Biochemist: What is the target, and where does the binder sit on it?

Structural biologist: It is a carboxymuconolactone decarboxylase family protein from Periweissella, possibly just one domain of it. The site is mostly helical, with a loop near the N-terminus along one edge. All structures and binding outcomes here are computed, and none has experimental support.

Biochemist: Here is the target sequence: MEEKLKYNTTIGEQIGYLVKMDQTNLAATTLESDLIELVNIFVSQINGCAFCTNAHLKKARKVNTDERKLTFLPVWKEAHLYTEREQMALDLAYKITNIQNYVVTDGYYHRVRTIFSEKEYLELILVINNINFWNRMMLATGNSSITE

And the starting design, a 70-residue minibinder: GLEELRAEAERLLEEQRARGLAPLYVEIHTQMLAEIAADKGDEAKHERVVRIMIESIEIALAADDARRRQ

Structure prediction before any mutation:
Amino acid sequence: MEEKLKYNTTIGEQIGYLVKMDQTNLAATTLESDLIELVNIFVSQINGCAFCTNAHLKKARKVNTDERKLTFLPVWKEAHLYTEREQMALDLAYKITNIQNYVVTDGYYHRVRTIFSEKEYLELILVINNINFWNRMMLATGNSSITE
Amino acid sequence: GLEELRAEAERLLEEQRARGLAPLYVEIHTQMLAEIAADKGDEAKHERVVRIMIESIEIALAADDARRRQ
């Protein structure tokens, strides 16, 4: 998409409240920030949003995330670099991002609950939905490229 | 007025950036302030947008302050 929409001023109040909601969610969560950034980067890579990928790579590096974890994210299942929590979070992120192709069964949910509390599971869904929202906003408005 | 609100938002945003908090939203807010500065449109609308932005940044900074005390 070559046209760049100025969504920030055109619907600025609506965007402002959506950002405020996201920052409120981040302020309330006890999920570890490096886990959140791995999910953000991974989902942004799936959706093809370079702007979002770049922004979250900067955050991950600032919190000293292992560079190998960042490099091998697209092939995380075969890299054997990720903790049990990270593996489950990445698996859930993939399924929710491709929700039309997967069913979250009771069995799958109970497996996630052996690693995450109910609160953490719900917050993880919020994290995944938030990054998908911004990926889609950037892609659909011509704002997904890396900018200077 | 709008000029004072924008100045406050810019100061808070730079503090958020310096702390490395939520880089995606820092970039979104940066773009928002630039577009508001370039648009001579509805000042009342712009003021409402900047007030929401300030509140959002304050949430991020307050949460970071609380984590640093722990």

How do they meet?

Structural biologist: The binder's second helix lies against target Phe51, Trp134 and Met138 and reaches the loop around Asn8. Its third follows the target helix carrying Glu13, Lys20 and Gln23. Each variant is compared with the template, meaning the best design so far.

Biochemist: Is His29Ala, in the binder's second helix, deleterious to binding?

Structural biologist: Yes, it is predicted to be deleterious. His29 rests against target Val19, and alanine has much less reach. The variant has no reliable docked structure, though, so the cause is uncertain.

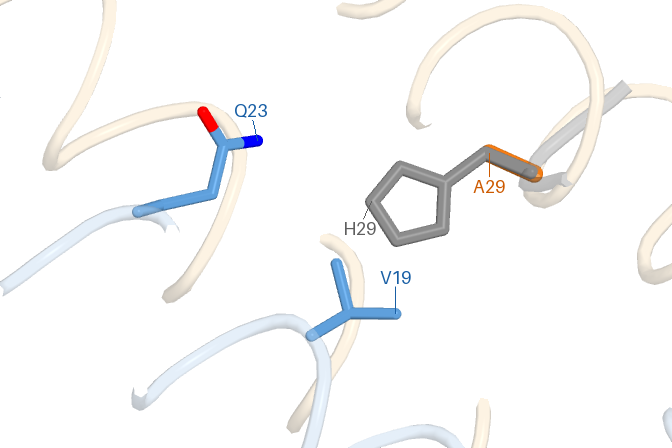
His29Ala near target Val19 and Gln23, with the old side chain gray, the new one orange and target residues blue. Dashes in these pictures mark polar contacts in a single prediction; the text goes by what most predictions agree on, which may be fewer bonds.

Biochemist: Does Glu35Lys make a better binder than the template?

Structural biologist: No, a poorer one in the prediction. Glu35 touches target Lys6 and Thr9 and hydrogen-bonds to the Thr9 backbone. A positive charge beside Lys6 may be unwelcome, but this variant cannot be placed with confidence either.

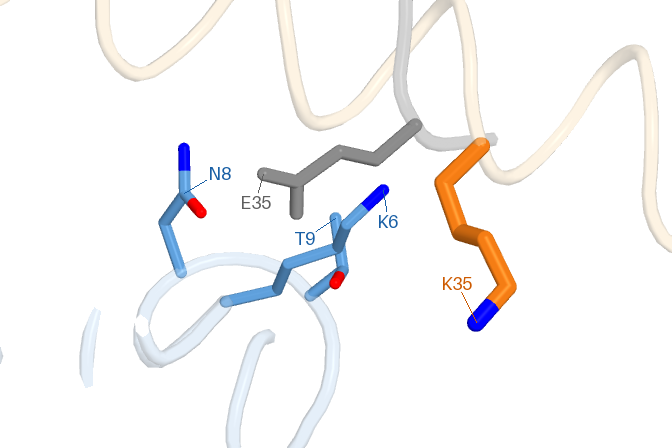
Glu35Lys beside target Lys6, Asn8 and Thr9.

Biochemist: Are Ile28Val, Lys45Leu and Ile59Leu together expected to enhance or reduce affinity?

Structural biologist: They are expected to reduce it greatly. In the template, Ile28 meets target Trp134 and Met138, Lys45 hydrogen-bonds to the target's Thr9 backbone, and Ile59 lies against target Lys20 and Gln23. Valine is shorter, and leucine cannot make lysine's bond. With no dependable model of the complex, I can't divide the blame.

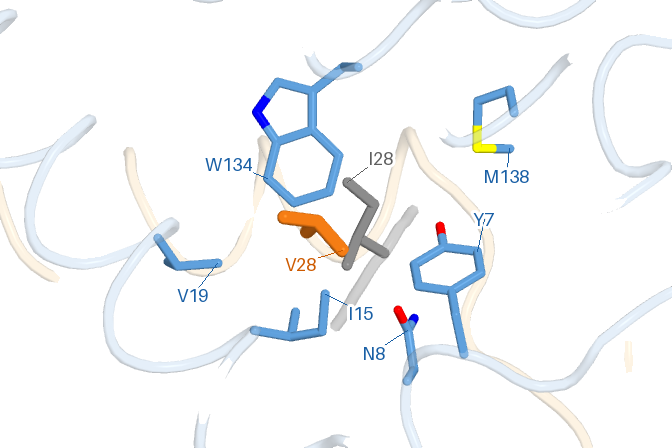
Ile28Val among target Tyr7, Asn8, Ile15, Val19, Trp134 and Met138.

Biochemist: Does Leu24Met leave binding intact?

Structural biologist: Yes, and it is predicted to improve it. Leu24, early in the second helix, touches target Phe51 and Trp134. Methionine keeps both and adds Cys52, Ala55 and His56, so its longer, flexible chain seems to fill this pocket better. The binder loses Gly20's backbone bond to target Lys59 and His29's packing with target Val19, but this variant becomes the template.

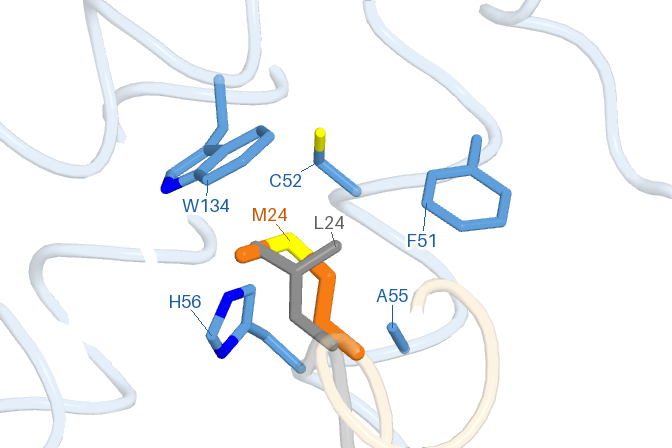
Leu24Met with target Phe51, Cys52, Ala55, His56 and Trp134.

Biochemist: Is the variant with Met32Leu, Ile52Arg and Ile59Ala going to bind worse?

Structural biologist: Yes, far worse by prediction, with no trustworthy placement. Met32 contacts target Asn8 and Ile15, while Ile52 lies along target Glu13, Gly16, Tyr17 and Lys20. Arginine could crowd that close approach, and alanine could weaken Ile59's packing, but no mutation is isolated.

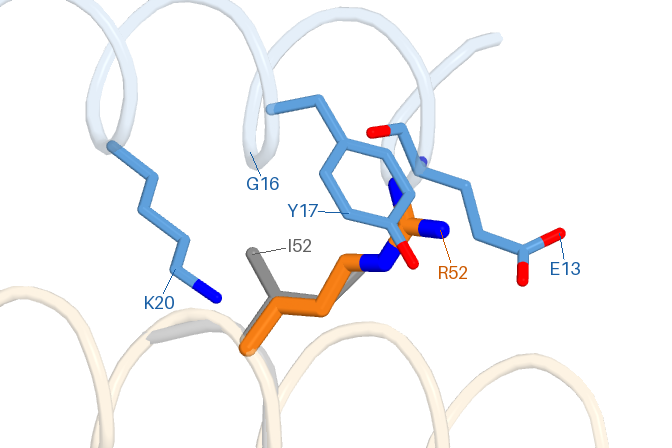
Ile52Arg laid onto the template's pose, with target Glu13, Gly16, Tyr17 and Lys20.

Biochemist: Is Met24Ala with Tyr25His deleterious?

Structural biologist: Yes, the predicted loss is large, and the docking becomes uncertain. Alanine cannot fill Met24's pocket. Tyr25 nestles among target Val19, Asp22, Gln23 and Trp134 and hydrogen-bonds to Asp22, Asn130 and Trp134, a network the shorter histidine probably cannot span. Either change could be responsible.

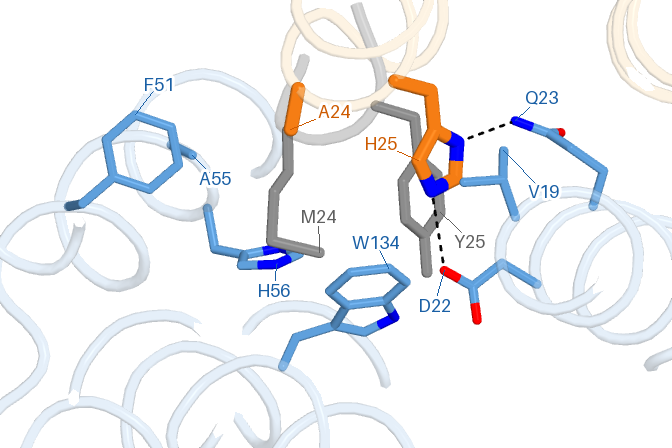
Tyr25His and Met24Ala with target Val19, Asp22, Gln23, Phe51, Ala55, His56 and Trp134.

Biochemist: Would Gln31Asp with Ser56Asp outdo the template?

Structural biologist: No, it is modelled as a much poorer binder. Gln31 only grazes target Tyr7 and Asn8, and Asp31 just brushes Asn8. In the third helix, Ser56 sits against target Lys20. Asp56 forms a salt bridge with that lysine, touches target Val19 and makes a backbone hydrogen bond with target Gln23. However, binder Ile52 and Glu55 stop packing against Lys20.

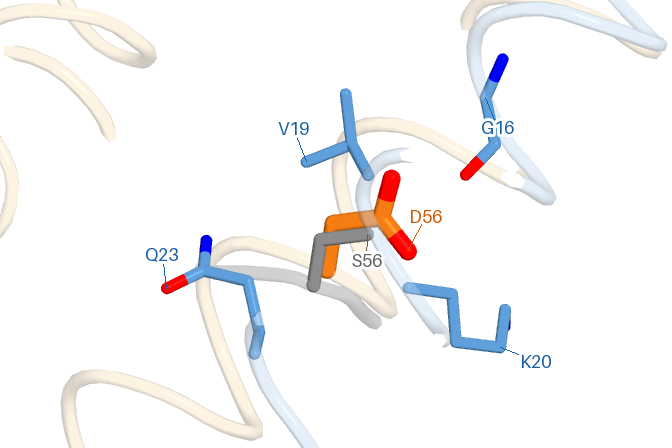
Ser56Asp with target Gly16, Val19, Lys20 and Gln23.

Biochemist: Is Ser56Asp alone expected to enhance or reduce affinity?

Structural biologist: It is expected to reduce it sharply, even without Gln31Asp. Asp56 again meets target Val19, Lys20 and Gln23, now with no salt bridge. Ile52 and Glu55 again lose their packing with Lys20, and Met24 loses target His56. I infer that a carboxylate in this tight spot disturbs its neighbours and is costly to bury.

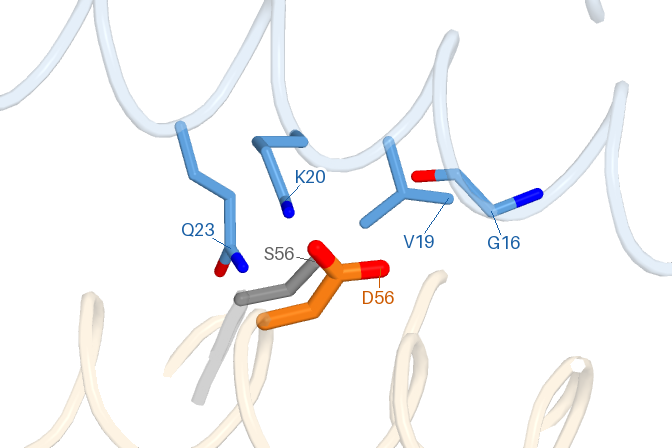
Ser56Asp as a single mutation, with target Gly16, Val19, Lys20 and Gln23.

Biochemist: Does Ile59Pro leave binding intact?

Structural biologist: No, predicted binding is severely impaired. Proline keeps no stable contact where isoleucine met target Lys20 and Gln23. Binder Ile28, Ile52 and Ala63 also part from target Met138, Lys20 and Ala27, respectively. Proline lacks the amide hydrogen a helix needs, so distortion of the third helix may spread the damage.

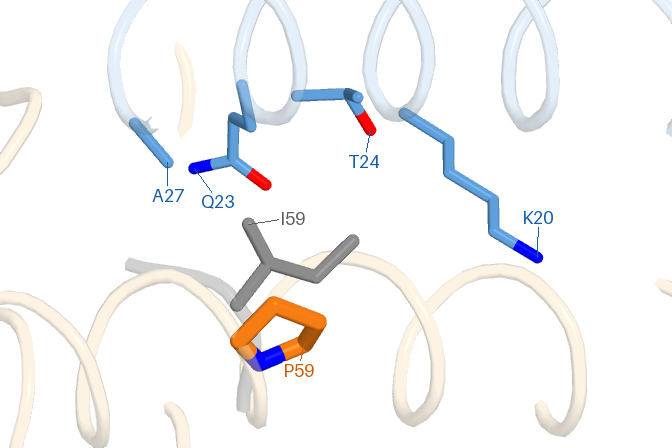
Ile59Pro with target Lys20, Gln23, Thr24 and Ala27.

Biochemist: Is Met32Ala with Val49Ile going to bind worse?

Structural biologist: No, better in the prediction. Ala32 keeps target Asn8 but gives up Ile15. Val49 touched target Gly12 and Glu13, whereas Ile49 meets Thr9 and Gly12. Binder Ile28 gains target Phe51, although Glu35 loses its bond to the target's Thr9 backbone and Ile52 its packing with target Lys20. Shrinking one side chain while enlarging another may seat the helices better against the loop. Neither gets separate credit, and both enter the template.

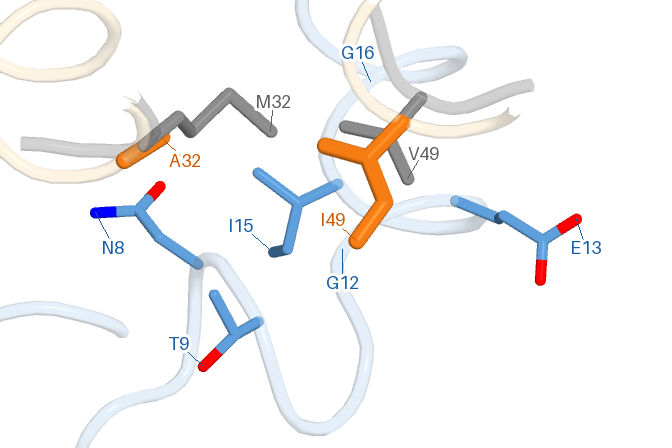
Val49Ile and Met32Ala with target Asn8, Thr9, Gly12, Glu13, Ile15 and Gly16.

Biochemist: Is Tyr25Trp with Ser56Asp deleterious?

Structural biologist: Yes, strongly so in the model. Trp25 retains target Val19, Asp22 and Gln23, but loses Trp134 and the hydrogen bond to Asn130, perhaps because it lacks tyrosine's hydroxyl. Asp56 forms a salt bridge with target Lys20, while Glu55 again loses its packing there. Since Ser56Asp is harmful alone, tryptophan's share is unclear.

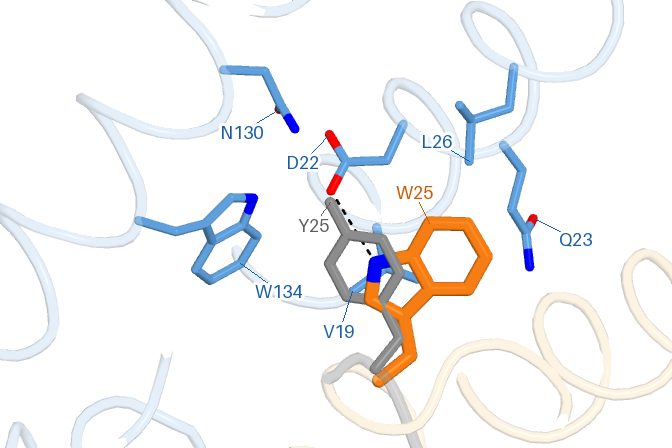
Tyr25Trp with target Val19, Asp22, Gln23, Leu26, Asn130 and Trp134.

Biochemist: Does Gln16Glu, in the first helix, give a better binder?

Structural biologist: Yes, it is predicted to be better. Gln16 hardly reaches target Gln23, whereas Glu16 hydrogen-bonds to it, plausibly because a carboxylate is the stronger acceptor. Binder Pro23 also gains target Ala55, and Ile36 gains target Thr9. This is the new template.

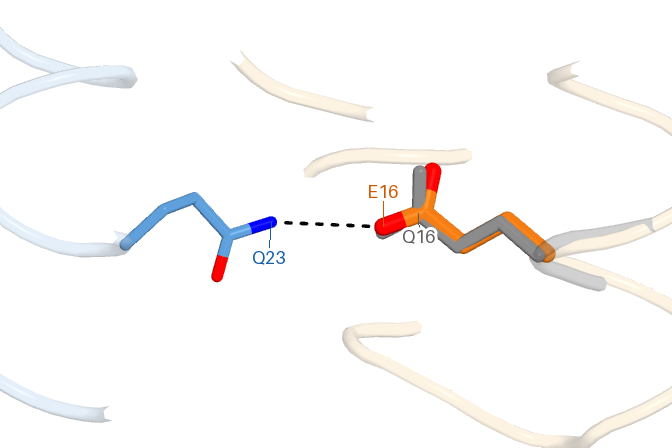
Gln16Glu beside target Gln23.

Biochemist: Should Glu35Lys, Lys45Arg and Glu55Gly together enhance or reduce affinity?

Structural biologist: They are expected to reduce it. Lys35 still touches target Lys6 and Thr9, but its hydrogen bond shifts from Thr9 to Asn8. Lys45 bonds to the target backbone at Thr9 and Thr10, and arginine keeps only Thr9. Gly55 gives up the salt bridge to target Lys20. The new Pro23 and Ile36 contacts go too. Any of these mutations could contribute.

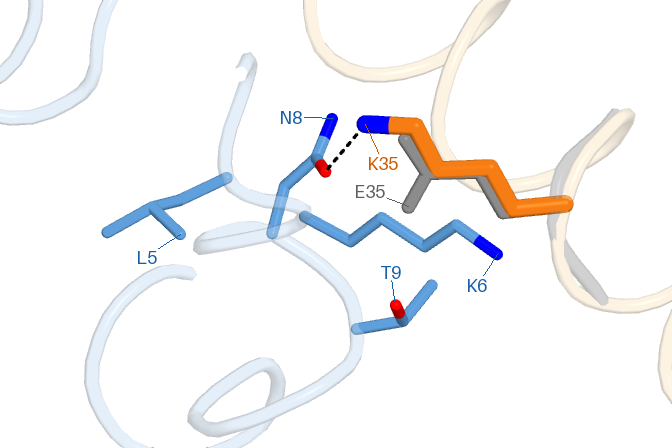
Glu35Lys with target Leu5, Lys6, Asn8 and Thr9.

Biochemist: Does Glu43Arg leave binding intact?

Structural biologist: Yes, predicted binding is essentially unchanged. Neither residue at this third-helix position makes lasting contact with the target, which probably explains why reversing the charge matters so little. Glu35 and Ile36 lose their packing with target Thr9 at no evident cost. The template keeps Glu43.

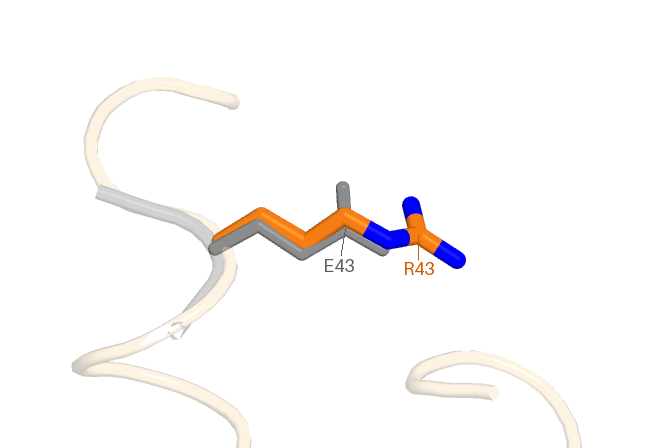
Glu43Arg, with no target residue near enough to be drawn.

Biochemist: Will Glu16Leu, Glu35Leu and Ile49Leu together bind worse?

Structural biologist: Yes, the computed binding is far worse. Leu16 cannot hydrogen-bond to target Gln23. Leu35 stays against target Lys6 and Thr9 without glutamate's hydrogen bond, and Leu49 keeps target Thr9 and Gly12 but misses Glu13, which Ile49 touches in this template. Nonpolar side chains may suit these polar edges badly, though the effects can't be separated.

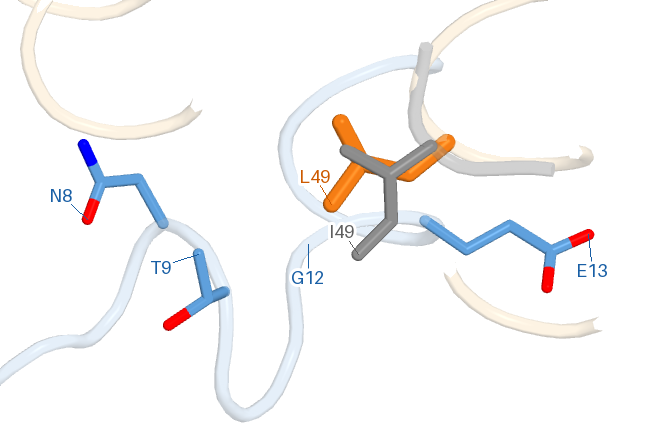
Ile49Leu with target Asn8, Thr9, Gly12 and Glu13.

Biochemist: Is the combination of His29Asp, Glu35Asn and Ser56Ala deleterious?

Structural biologist: No, it is predicted to be advantageous, and all three join the template. His29 by now only skims target Val19, and Asp29 makes no persistent contact. Asn35 keeps target Lys6 but lets go of Thr9. Ala56 stays against target Lys20 without serine's hydrogen bond to its backbone. These losses don't explain the gain, though they suggest that neither His29 nor Glu35 is indispensable.

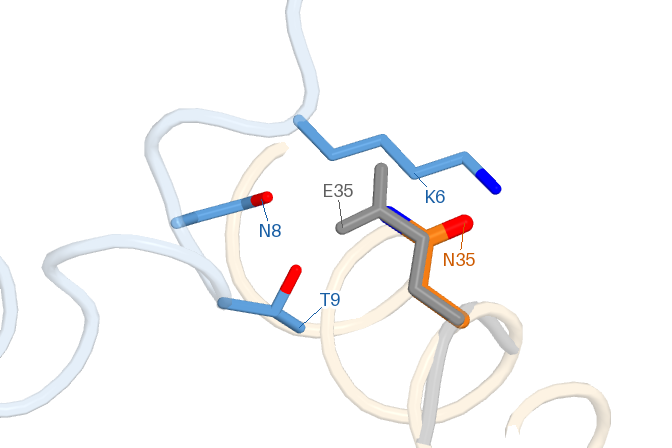
Glu35Asn with target Lys6, Asn8 and Thr9.

Biochemist: Does Met24His make a better binder than the template?

Structural biologist: No, a far poorer one by prediction. Histidine touches the same target residues, Phe51, Cys52, Ala55, His56 and Trp134, while binder Pro23 loses Ala55. So little change hardly accounts for the drop. Presumably a rigid, polar ring suits this largely hydrophobic pocket less well than methionine.

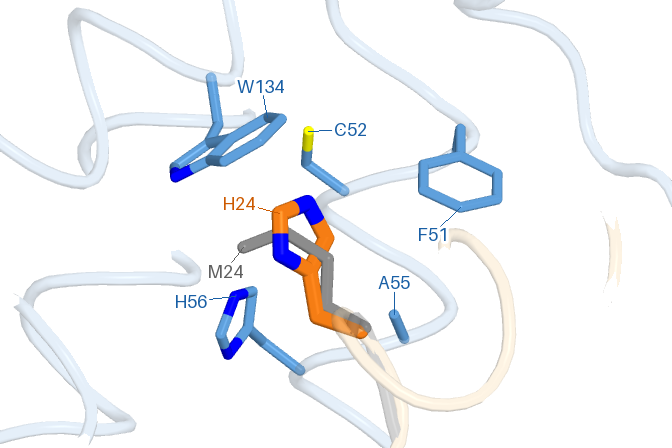
Met24His with target Phe51, Cys52, Ala55, His56 and Trp134.

Biochemist: Is Ala22Phe expected to enhance or reduce affinity?

Structural biologist: It is expected to reduce it greatly. Ala22, in the loop before the second helix, scarcely meets target Gln23, while phenylalanine presses against Gln23 and Leu26. The added contact offers no explanation, although the bulky ring might strain the loop.

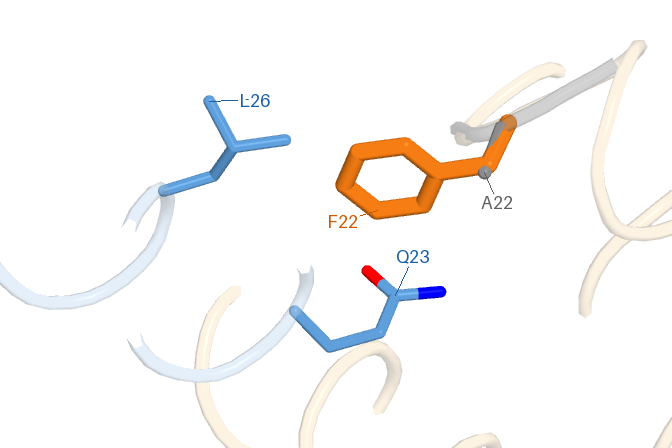
Ala22Phe beside target Gln23 and Leu26.

Biochemist: Does Glu55Asp leave binding intact?

Structural biologist: Yes, it is virtually untouched in the prediction. Aspartate preserves both the packing and the salt bridge with target Lys20, whose flexible side chain can probably accommodate the shorter acid. The template keeps Glu55.

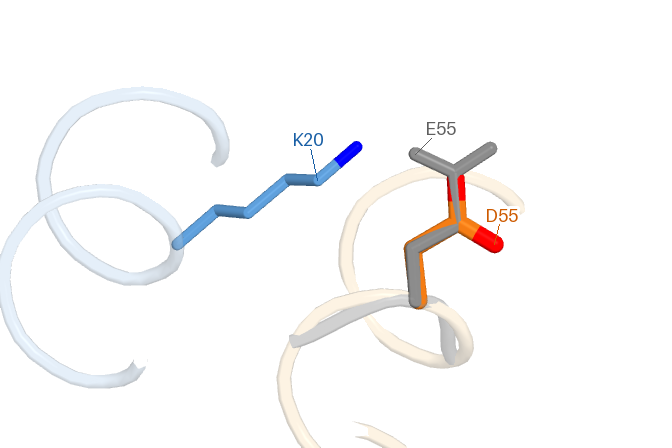
Glu55Asp beside target Lys20.

Biochemist: Which design is best overall?

Structural biologist: The one carrying Gln16Glu, Leu24Met, His29Asp, Met32Ala, Glu35Asn, Val49Ile and Ser56Ala. It is predicted to bind far better than the starting design, with a confidently modelled interface.

Its sequence is: GLEELRAEAERLLEEERARGLAPMYVEIDTQALANIAADKGDEAKHERIVRIMIEAIEIALAADDARRRQ

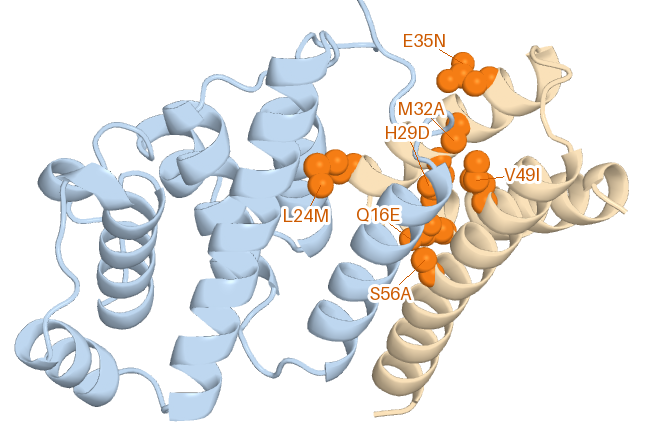
The final complex, with the target pale blue, the binder pale orange and side chains that differ from the start as orange spheres.

Biochemist: So what does this target want from a binder?

Structural biologist: The predictions favor a flexible hydrophobic side chain, methionine, at binder position 24, in the pocket by target Phe51 and Trp134. Ile28 packs alongside, and Tyr25 bonds to target Asp22, Asn130 and Trp134. Along the third helix, they favor nonpolar packing from Ile49, Ile52 and Ile59, with a small, uncharged residue at 56. Apart from Met24 and Ile59, much of that evidence comes from combined mutations.

Around this core, the favored design has Glu16 bonding to target Gln23, an acid of either length at 55 for target Lys20, Arg48 paired with target Glu13, and Lys45 bonding to the target's loop backbone. Ala32 and Asn35 face that loop.

The predictions argue against phenylalanine at binder position 22, histidine at 24, lysine at 35, aspartate at 56 and proline at 59. They favor side chains that suit their surroundings, even when an alternative touches more of the target.